# A nanobody against the heme-degrading monooxygenase IsdG

The IsdG surface covered by this nanobody combined strands, helices and loops. Aromatic side chains lined much of it, with arginines among them and a stretch rich in glycine and proline alongside.

Target sequence: MFIAMNRFRIAKGQEDAFERIWLGRDSRLAELPGFLGFHLLKGPAAEDHTLYASHSSWASRADFDNWTQSEQFRSAHSSSGAGAGPGLYLGPPQFEGFEVRQTVPAAA

Starting nanobody: QVQLQESGGGLVQAGGSLRLSCAASGSTRNIISMGWYRQAPGKQREFVAISDLWFPIYAGSVKGRFTISRDNAKNTVYLQMNSLEPEDTAVYYCNVWNFTNQYWGQGTQVTVSA

The predicted pose of the binder on its target:
């Protein structure tokens, strides 16, 4: 299992605008082989930003890589205006990929 | 090892357009994001636009004027720069992140005359 995380530093006061981007998009992730789930995470507030992260889970690293080469990925990147609000981002996002080494499932 | 080849810079009058290209070669299988930074003389290198995992992301100063696009089959990122202003004059650098490393192009000069 592979987890991809992407961290965003969002300017104070722009939290609602950022979250609305995700509510309005059609990622088509559910169509992809090996996709297991997605979360948008709101993290701690700092003085000049609020931390956010996207968290996606995949059956394998190869399934994640296949998504990045897919029509679903290209379609999601066709919008030139997404995330274009002035002062929304304090900088580029930070990507981290994780191979899962242990899973403790919830009781059935 | 990722090699980056930038093109499309040059001299243009204010209000004009340019299209930058950056082709990645070598170990390109794991490229996560591709984007553009710029550095004007005497200034710090600043973020311009990134084709990120989820969305294109733009600096506020280029909102609505610049468009980033990405062709993953060719491992190439493009920056369409419209309505150029003298303040856009800078060296533009291609930037690529793979799973473990960050790579930079040599830079391409963009000069916008009044």
């Amino acid at each position: 299992m592979f987890i991809a995380m992407n961290r965003f530093r969002i300017a104070k006061g722009q939290e609602d605008a950022f979250e609305r981007i995700w509510l309005g998009r059609d990622s088509r992730l559910a169509e992809l082989p090996g996709f297991l789930g997605f979360h948008l995470l709101k993290g701690p507030a700092a003085e000049d930003h609020t931390l956010y992260a996207s968290h996606s889970s995949w059956a394998s690293r190869a399934d994640f890589d296949n998504w990045t080469q897919s029509e679903q990925f290209r379609s999601a990147h066709s919008s030139s205006g997404a995330g274009a609000g002035p002062g929304l981002y304090l900088g580029p996002p930070q990507f981290e990929g994780f191979e899962v080494r242990q899973t403790v499932p919830a009781a059935a | 090892q990722v090699q980056l080849q930038e093109s499309g810079g040059g001299l243009v009058q204010a209000g004009g357009s340019l299209r930058l290209s950056c082709a990645a070669s070598g170990s390109t299988r794991n490229i996560i994001s591709m984007g553009w930074y710029r550095q004007a003389p005497g200034k710090q290198r600043e973020f311009v636009a990134i084709s990120d995992l989820w969305f294109p992301i733009y600096a506020g100063s280029v909102k609505g004027r610049f468009t980033i696009s990405r062709d993953n089959a060719k491992n190439t990122v493009y920056l369409q720069m419209n309505s150029l202003e003298p303040e856009d004059t800078a060296v533009y650098y291609c930037n690529v992140w793979n799973f473990t490393n960050q790579y930079w192009g040599q830079g391409t000069q963009v000069t916008v005359s009044a």

Every structure and every effect on binding described here came from computation, with nothing measured. Residues are numbered sequentially along each chain, without an antibody numbering scheme. Each trial edited the running best, initially the starting nanobody, and was compared with it.

## CDR2 and the target's aromatic residues

The first trial changed the binder's isoleucine 57 to valine, in CDR2, where it lay against the target's Phe8, Tyr89 and Pro93. Predicted affinity held about level, and the edit was not kept. Valine lost Phe8 but retained the other contacts, suggesting that the extra reach mattered little.

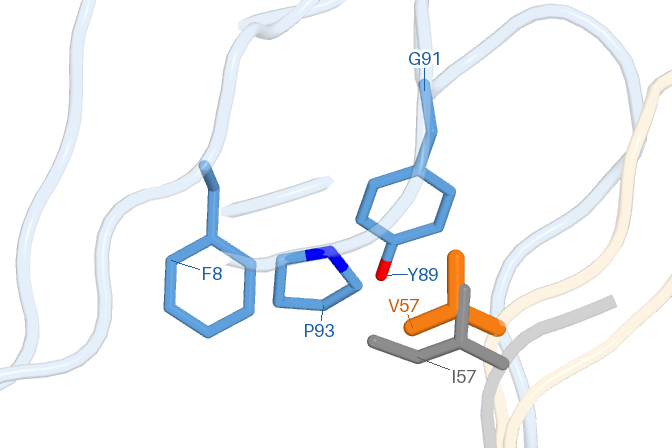
Isoleucine 57 to valine near the target's Phe8, Tyr89 and Pro93, with the old side chain gray, the new one orange and target residues blue. Only one of the repeated predictions is pictured each time, with dashes for its possible hydrogen bonds; the text goes by what most predictions agree on, which may be fewer bonds.

The next trial paired tryptophan 54 to phenylalanine with isoleucine 57 to phenylalanine. The tryptophan had touched the target's Asn6, Trp22, Arg25, Leu29, Phe38, Ser56 and Trp67, and hydrogen-bonded to its Ser54. The modelled interface deteriorated, and both edits were dropped. Phe57 kept isoleucine's partners, while Phe54 touched only Trp22, Phe38, Ser54 and Trp67. The smaller ring, with no hydrogen-bond donor, was a plausible cause, though the edits were not separated.

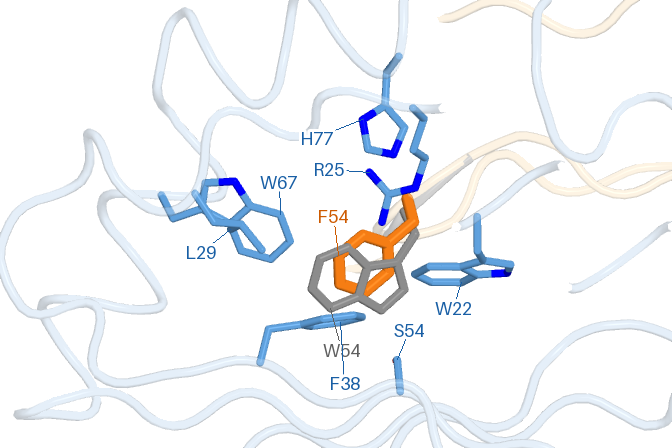
Tryptophan 54 to phenylalanine among the target's Trp22, Phe38, Ser54 and Trp67.

## Around the target's Phe64 and Phe95

In CDR1, asparagine 30 to serine was combined with isoleucine 32 to valine. The asparagine had hydrogen-bonded to the target's Arg61, and the isoleucine had rested on Phe64 and Phe95. Predicted affinity was essentially unchanged, so the running best stood. Serine only grazed Arg61, but valine held both rings, and a new hydrogen bond from the binder's Arg29 to the target's Asn66 may have compensated.

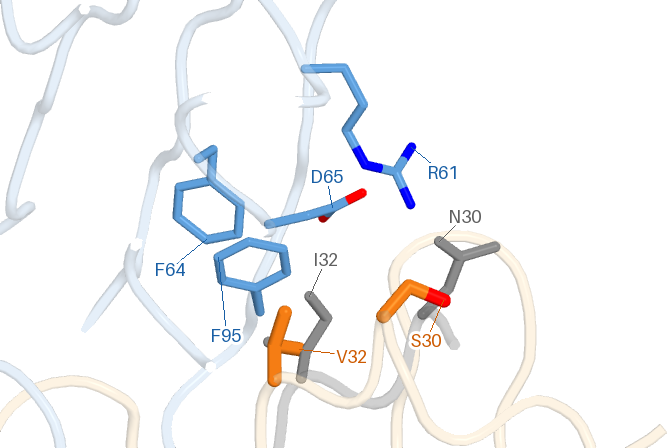
Asparagine 30 to serine and isoleucine 32 to valine beside the target's Arg61, Phe64 and Phe95.

Back in CDR2 came leucine 53 to asparagine. Leucine had nestled against the target's Phe64, Trp67 and Phe95, with a backbone hydrogen bond to His77. The variant was expected to be a much weaker binder and was discarded. It could not be placed reliably, perhaps because a polar amide is costly to bury among aromatic rings.

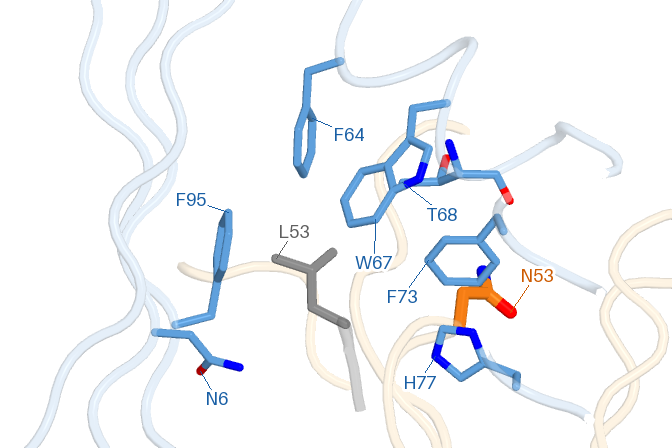
Leucine 53 to asparagine, laid onto the earlier pose near the target's Phe64, Trp67 and Phe95.

## The proline-rich loop and the CDR3 contact

Isoleucine 50 to phenylalanine altered a CDR2 residue that had only brushed the target's Pro92 and Pro93. The modelled interface improved, making this the running best. The new ring settled on Pro92, as did the binder's Tyr37, while framework Phe47 reached the target's Leu90. Aromatic faces pair well with proline rings, which probably outweighed the contacts lost by the binder's Ile57 and Phe99.

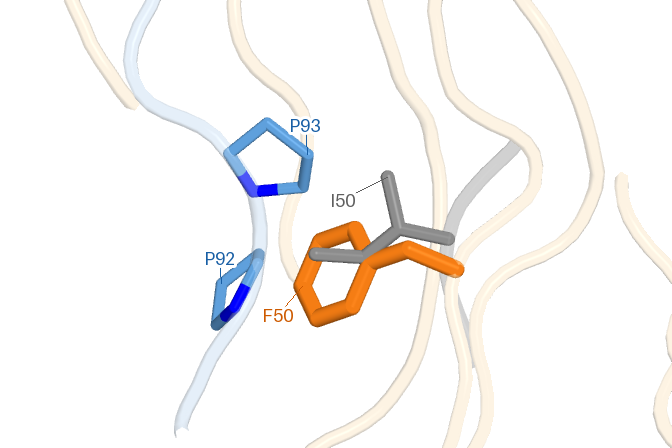
Isoleucine 50 to phenylalanine beside the target's Pro92 and Pro93.

Isoleucine 57 to aspartate was then tried with phenylalanine 99 to arginine, in CDR3. The isoleucine had touched the target's Tyr89 and Pro93, and the phenylalanine Arg61, Phe64, Asp65 and Phe95. Predicted affinity fell sharply, no trustworthy pose emerged, and neither edit survived. Each put a charge against nonpolar surface, so either could have been responsible.

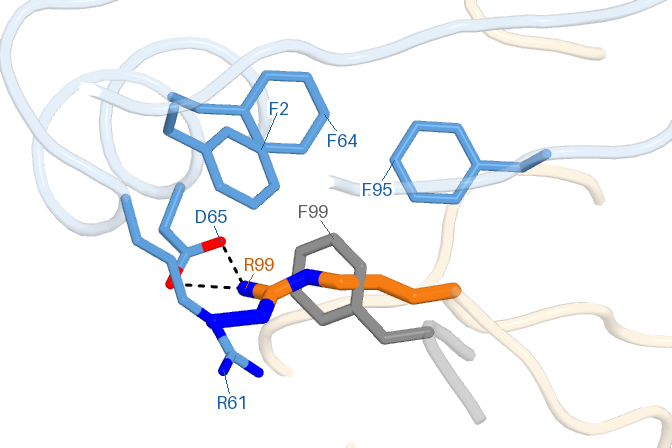
Phenylalanine 99 to arginine near the target's Arg61, Phe64, Asp65 and Phe95.

## CDR2 beside the target's His77

Another trial joined aspartate 52 to serine with proline 56 to isoleucine. Aspartate had hydrogen-bonded to the target's Asn6, made a backbone hydrogen bond to His77 and touched Pro93, while proline had leaned on Ser80. The modelled interface deteriorated badly, leaving the pose uncertain, and the pair was dropped. Serine may have been too short to reach Asn6, or isoleucine too bulky for its place.

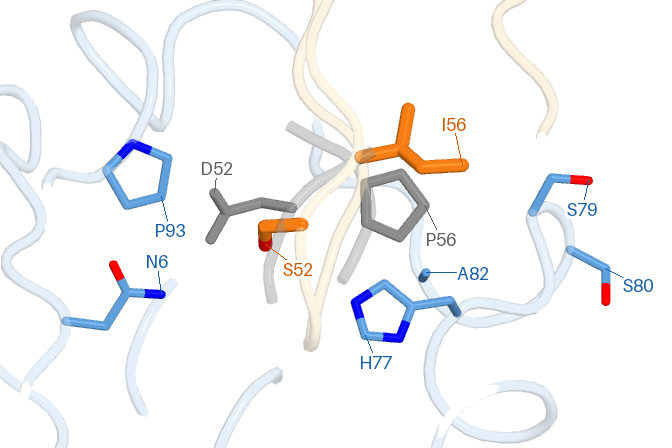
Aspartate 52 to serine and proline 56 to isoleucine near the target's Asn6, His77 and Ser80.

Proline 56 to aspartate followed, together with isoleucine 57 to valine, at the residues touching the target's Ser80 and its Tyr89 and Pro93, respectively. This design was expected to be a stronger binder and became the running best, carrying both edits. Valine kept isoleucine's partners, and aspartate only skimmed His77. Valine's earlier neutrality, albeit in another background, pointed toward position 56, but the contacts did not explain the gain.

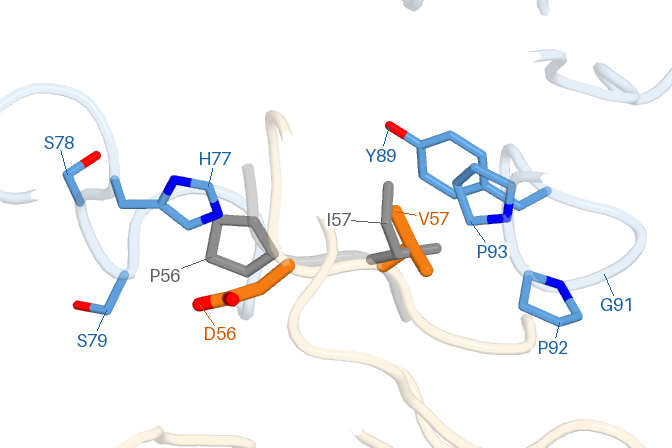
Proline 56 to aspartate and isoleucine 57 to valine near the target's His77, Tyr89 and Pro93.

## The aromatic patch under positions 53 and 99

Leucine 53 to glycine removed a side chain that now touched the target's Asn6, Phe64, Trp67, Phe73 and Phe95. Predicted affinity dropped steeply, and leucine stayed. There was no dependable pose to inspect, but glycine would presumably have left a cavity and loosened the loop.

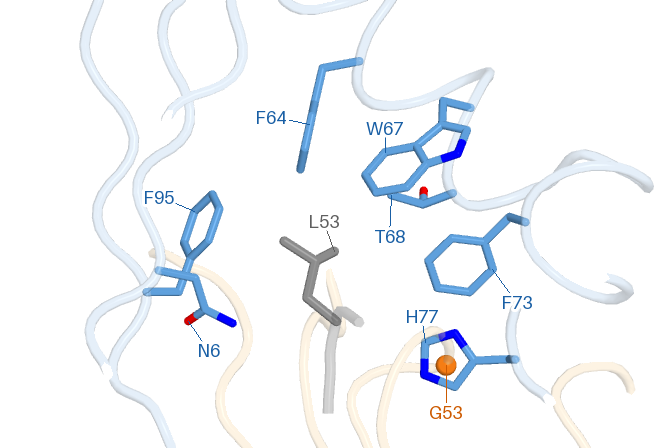
Leucine 53 to glycine, laid onto the earlier pose among the target's Phe64, Trp67, Phe73 and Phe95.

Phenylalanine 99 to valine shrank the CDR3 residue then lying on the target's Phe2, Arg61, Phe64 and Phe95. The modelled interface was about as good as before, and the running best was retained. Valine still reached Arg61 and Phe95, and the binder's Arg29 gained a backbone hydrogen bond to the target's Gln69. A smaller nonpolar group apparently sufficed.

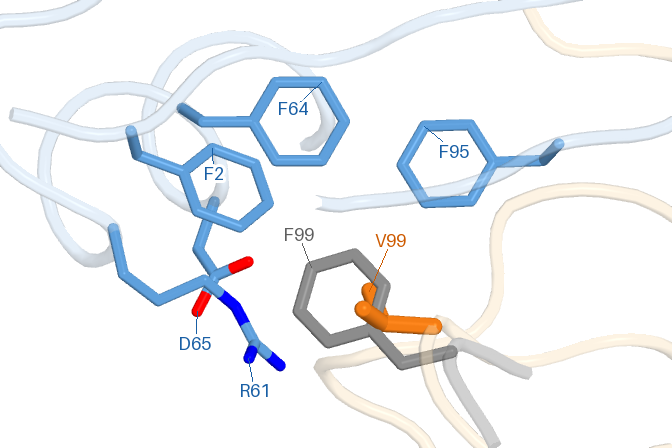
Phenylalanine 99 to valine near the target's Phe2, Arg61, Phe64 and Phe95.

Leucine 53 to threonine returned to the residue set against the target's Asn6, Phe64, Trp67, Phe73 and Phe95. The variant was expected to be a far weaker binder and was set aside. Threonine hydrogen-bonded to Asn6 and kept Trp67, Phe73 and the backbone bond to His77, but lost Phe64 and Phe95. The added polar bond seemed a poor trade for that nonpolar packing.

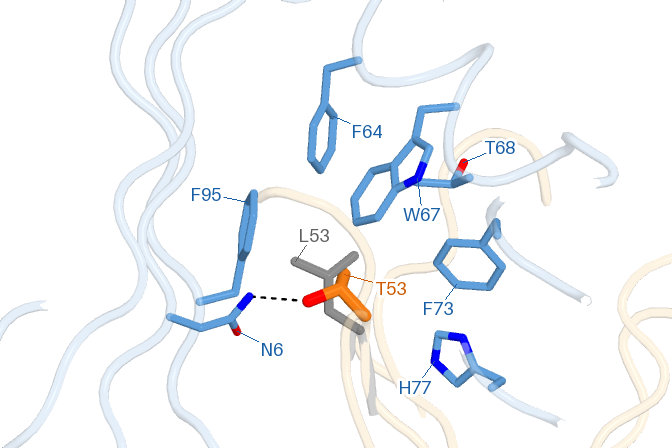
Leucine 53 to threonine near the target's Asn6, Phe64, Trp67 and Phe95.

Aspartate 52 to tryptophan was paired with phenylalanine 99 to tyrosine. Aspartate had engaged the target's Asn6, His77 and Pro93, and phenylalanine had covered Phe2, Arg61, Phe64 and Phe95. Predicted affinity fell a long way, and both edits were abandoned. Trp52 still bonded to Asn6 and reached Phe8 and Trp22, while Tyr99 exchanged Phe2 for Thr68. However, the pose shifted, and the binder's Leu53 lost Asn6 and Phe95. Tryptophan's bulk may have displaced the loop, though tyrosine's part was unresolved.

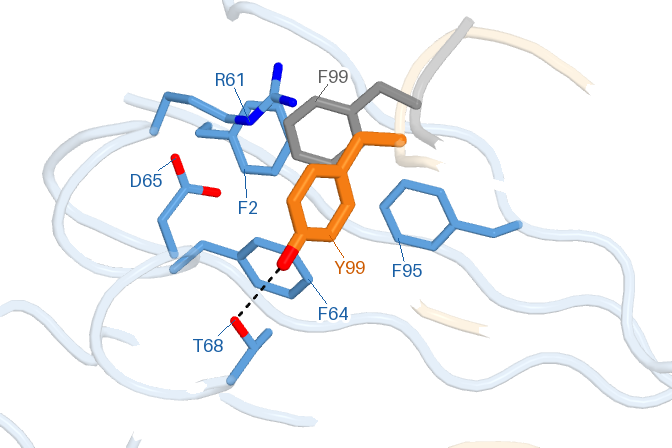
Phenylalanine 99 to tyrosine near the target's Arg61, Phe64, Thr68 and Phe95.

## CDR2 between the target's Arg25 and His77

Phenylalanine 55 to asparagine replaced a ring that had lain against the target's Phe8, Ile21, Trp22 and Arg25. The modelled interface improved, and this became the running best. Asparagine hydrogen-bonded to Arg25, and the binder's Trp54 gained backbone hydrogen bonds with Arg25, His77 and Ser78, although Leu53 lost its bond to His77 and both lost contact with Asn6. The smaller polar residue probably let the loop settle into this new network.

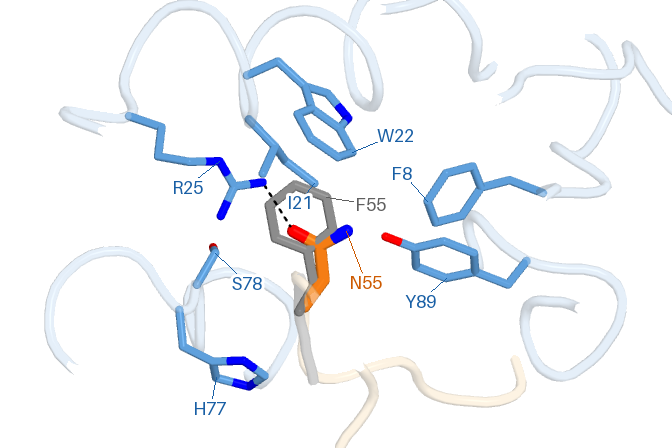
Phenylalanine 55 to asparagine near the target's Trp22, Arg25, His77 and Ser78.

Tryptophan 54 to threonine came next. Besides those backbone bonds, tryptophan had hydrogen-bonded to the target's Ser54 and pressed against Trp22, Arg25, Leu29, Phe38 and Trp67. Predicted affinity plunged, the placement became unreliable, and tryptophan was kept. Threonine was probably much too small for this pocket, consistent with the earlier decline involving phenylalanine.

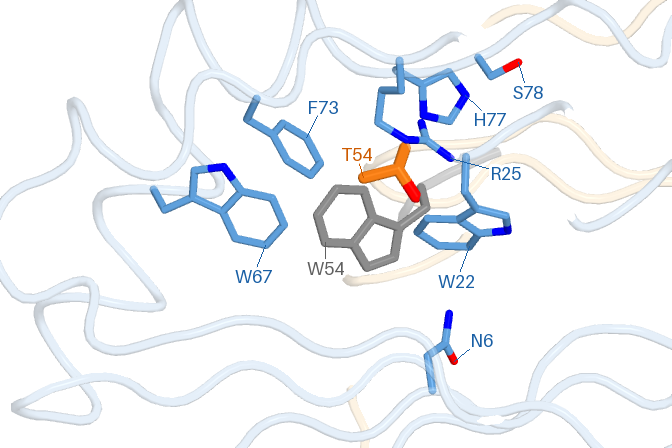
Tryptophan 54 to threonine, laid onto the earlier pose near the target's Trp22, Arg25 and Trp67.

Leucine 53 to phenylalanine put a ring where leucine had met the target's Phe64, Trp67, Phe73 and Phe95. The modelled interface deteriorated severely, with no credible pose, and the edit was rejected. Given the asparagine, glycine and threonine results, the site appeared to need leucine's size and shape as well as its nonpolar character.

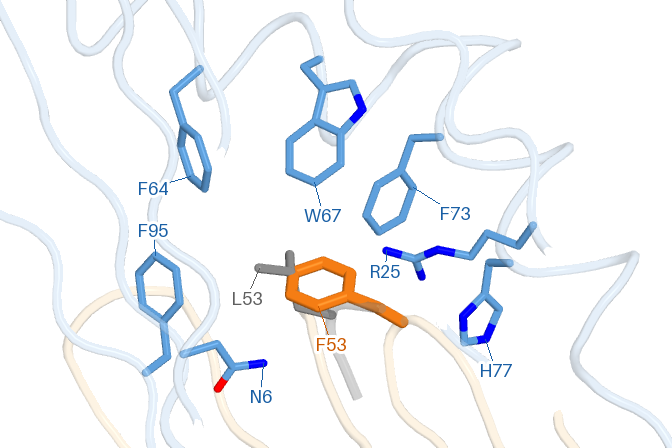
Leucine 53 to phenylalanine among the target's Phe64, Trp67, Phe73 and Phe95.

Serine 51 to lysine changed a CDR2 residue in only glancing contact with the target's His77. The variant was expected to be a much weaker binder and was not kept. Its pose was uncertain, and serine's sparse contacts offered little explanation, though a long, charged side chain may not have fitted.

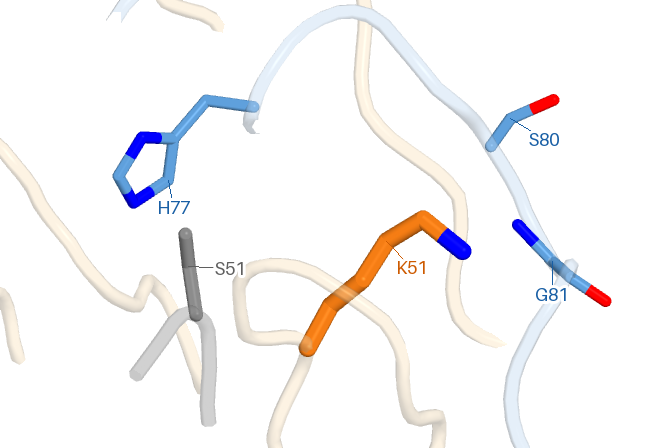
Serine 51 to lysine near the target's His77, Ser80 and Gly81.

## The whole interface

The best design overall carried isoleucine 50 to phenylalanine, phenylalanine 55 to asparagine, proline 56 to aspartate and isoleucine 57 to valine. It was expected to be a far stronger binder than the start, and its interface was modelled with confidence. In that model, the binder's Asp56 hydrogen-bonded to the target's His77 and shared a backbone bond with Ser78.

Final nanobody: QVQLQESGGGLVQAGGSLRLSCAASGSTRNIISMGWYRQAPGKQREFVAFSDLWNDVYAGSVKGRFTISRDNAKNTVYLQMNSLEPEDTAVYYCNVWNFTNQYWGQGTQVTVSA

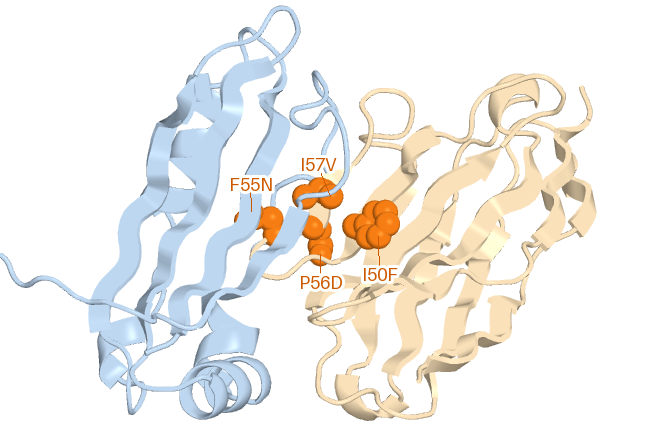
The whole final complex, with the target pale blue, the binder pale orange and the side chains that differ from the start as orange spheres.

The predictions favored a binder anchored by CDR2, with leucine at 53 fitted against the target's Phe64, Trp67, Phe73 and Phe95, and tryptophan at 54 filling the pocket by Trp22 and Phe38. Around that core, they favored an aromatic ring at 50 over the target's Pro92, a small polar partner for Arg25 at 55, and aspartates at 52 and 56 near Asn6 and His77, although neither aspartate was tested alone. Positions 32, 57 and 99 suited nonpolar side chains and tolerated valine.

They disfavored making position 53 smaller, polar or aromatic, shrinking 54, and placing lysine at 51. On the weaker evidence of paired edits, they also argued against replacing Asp52 or introducing charge at 57 and 99.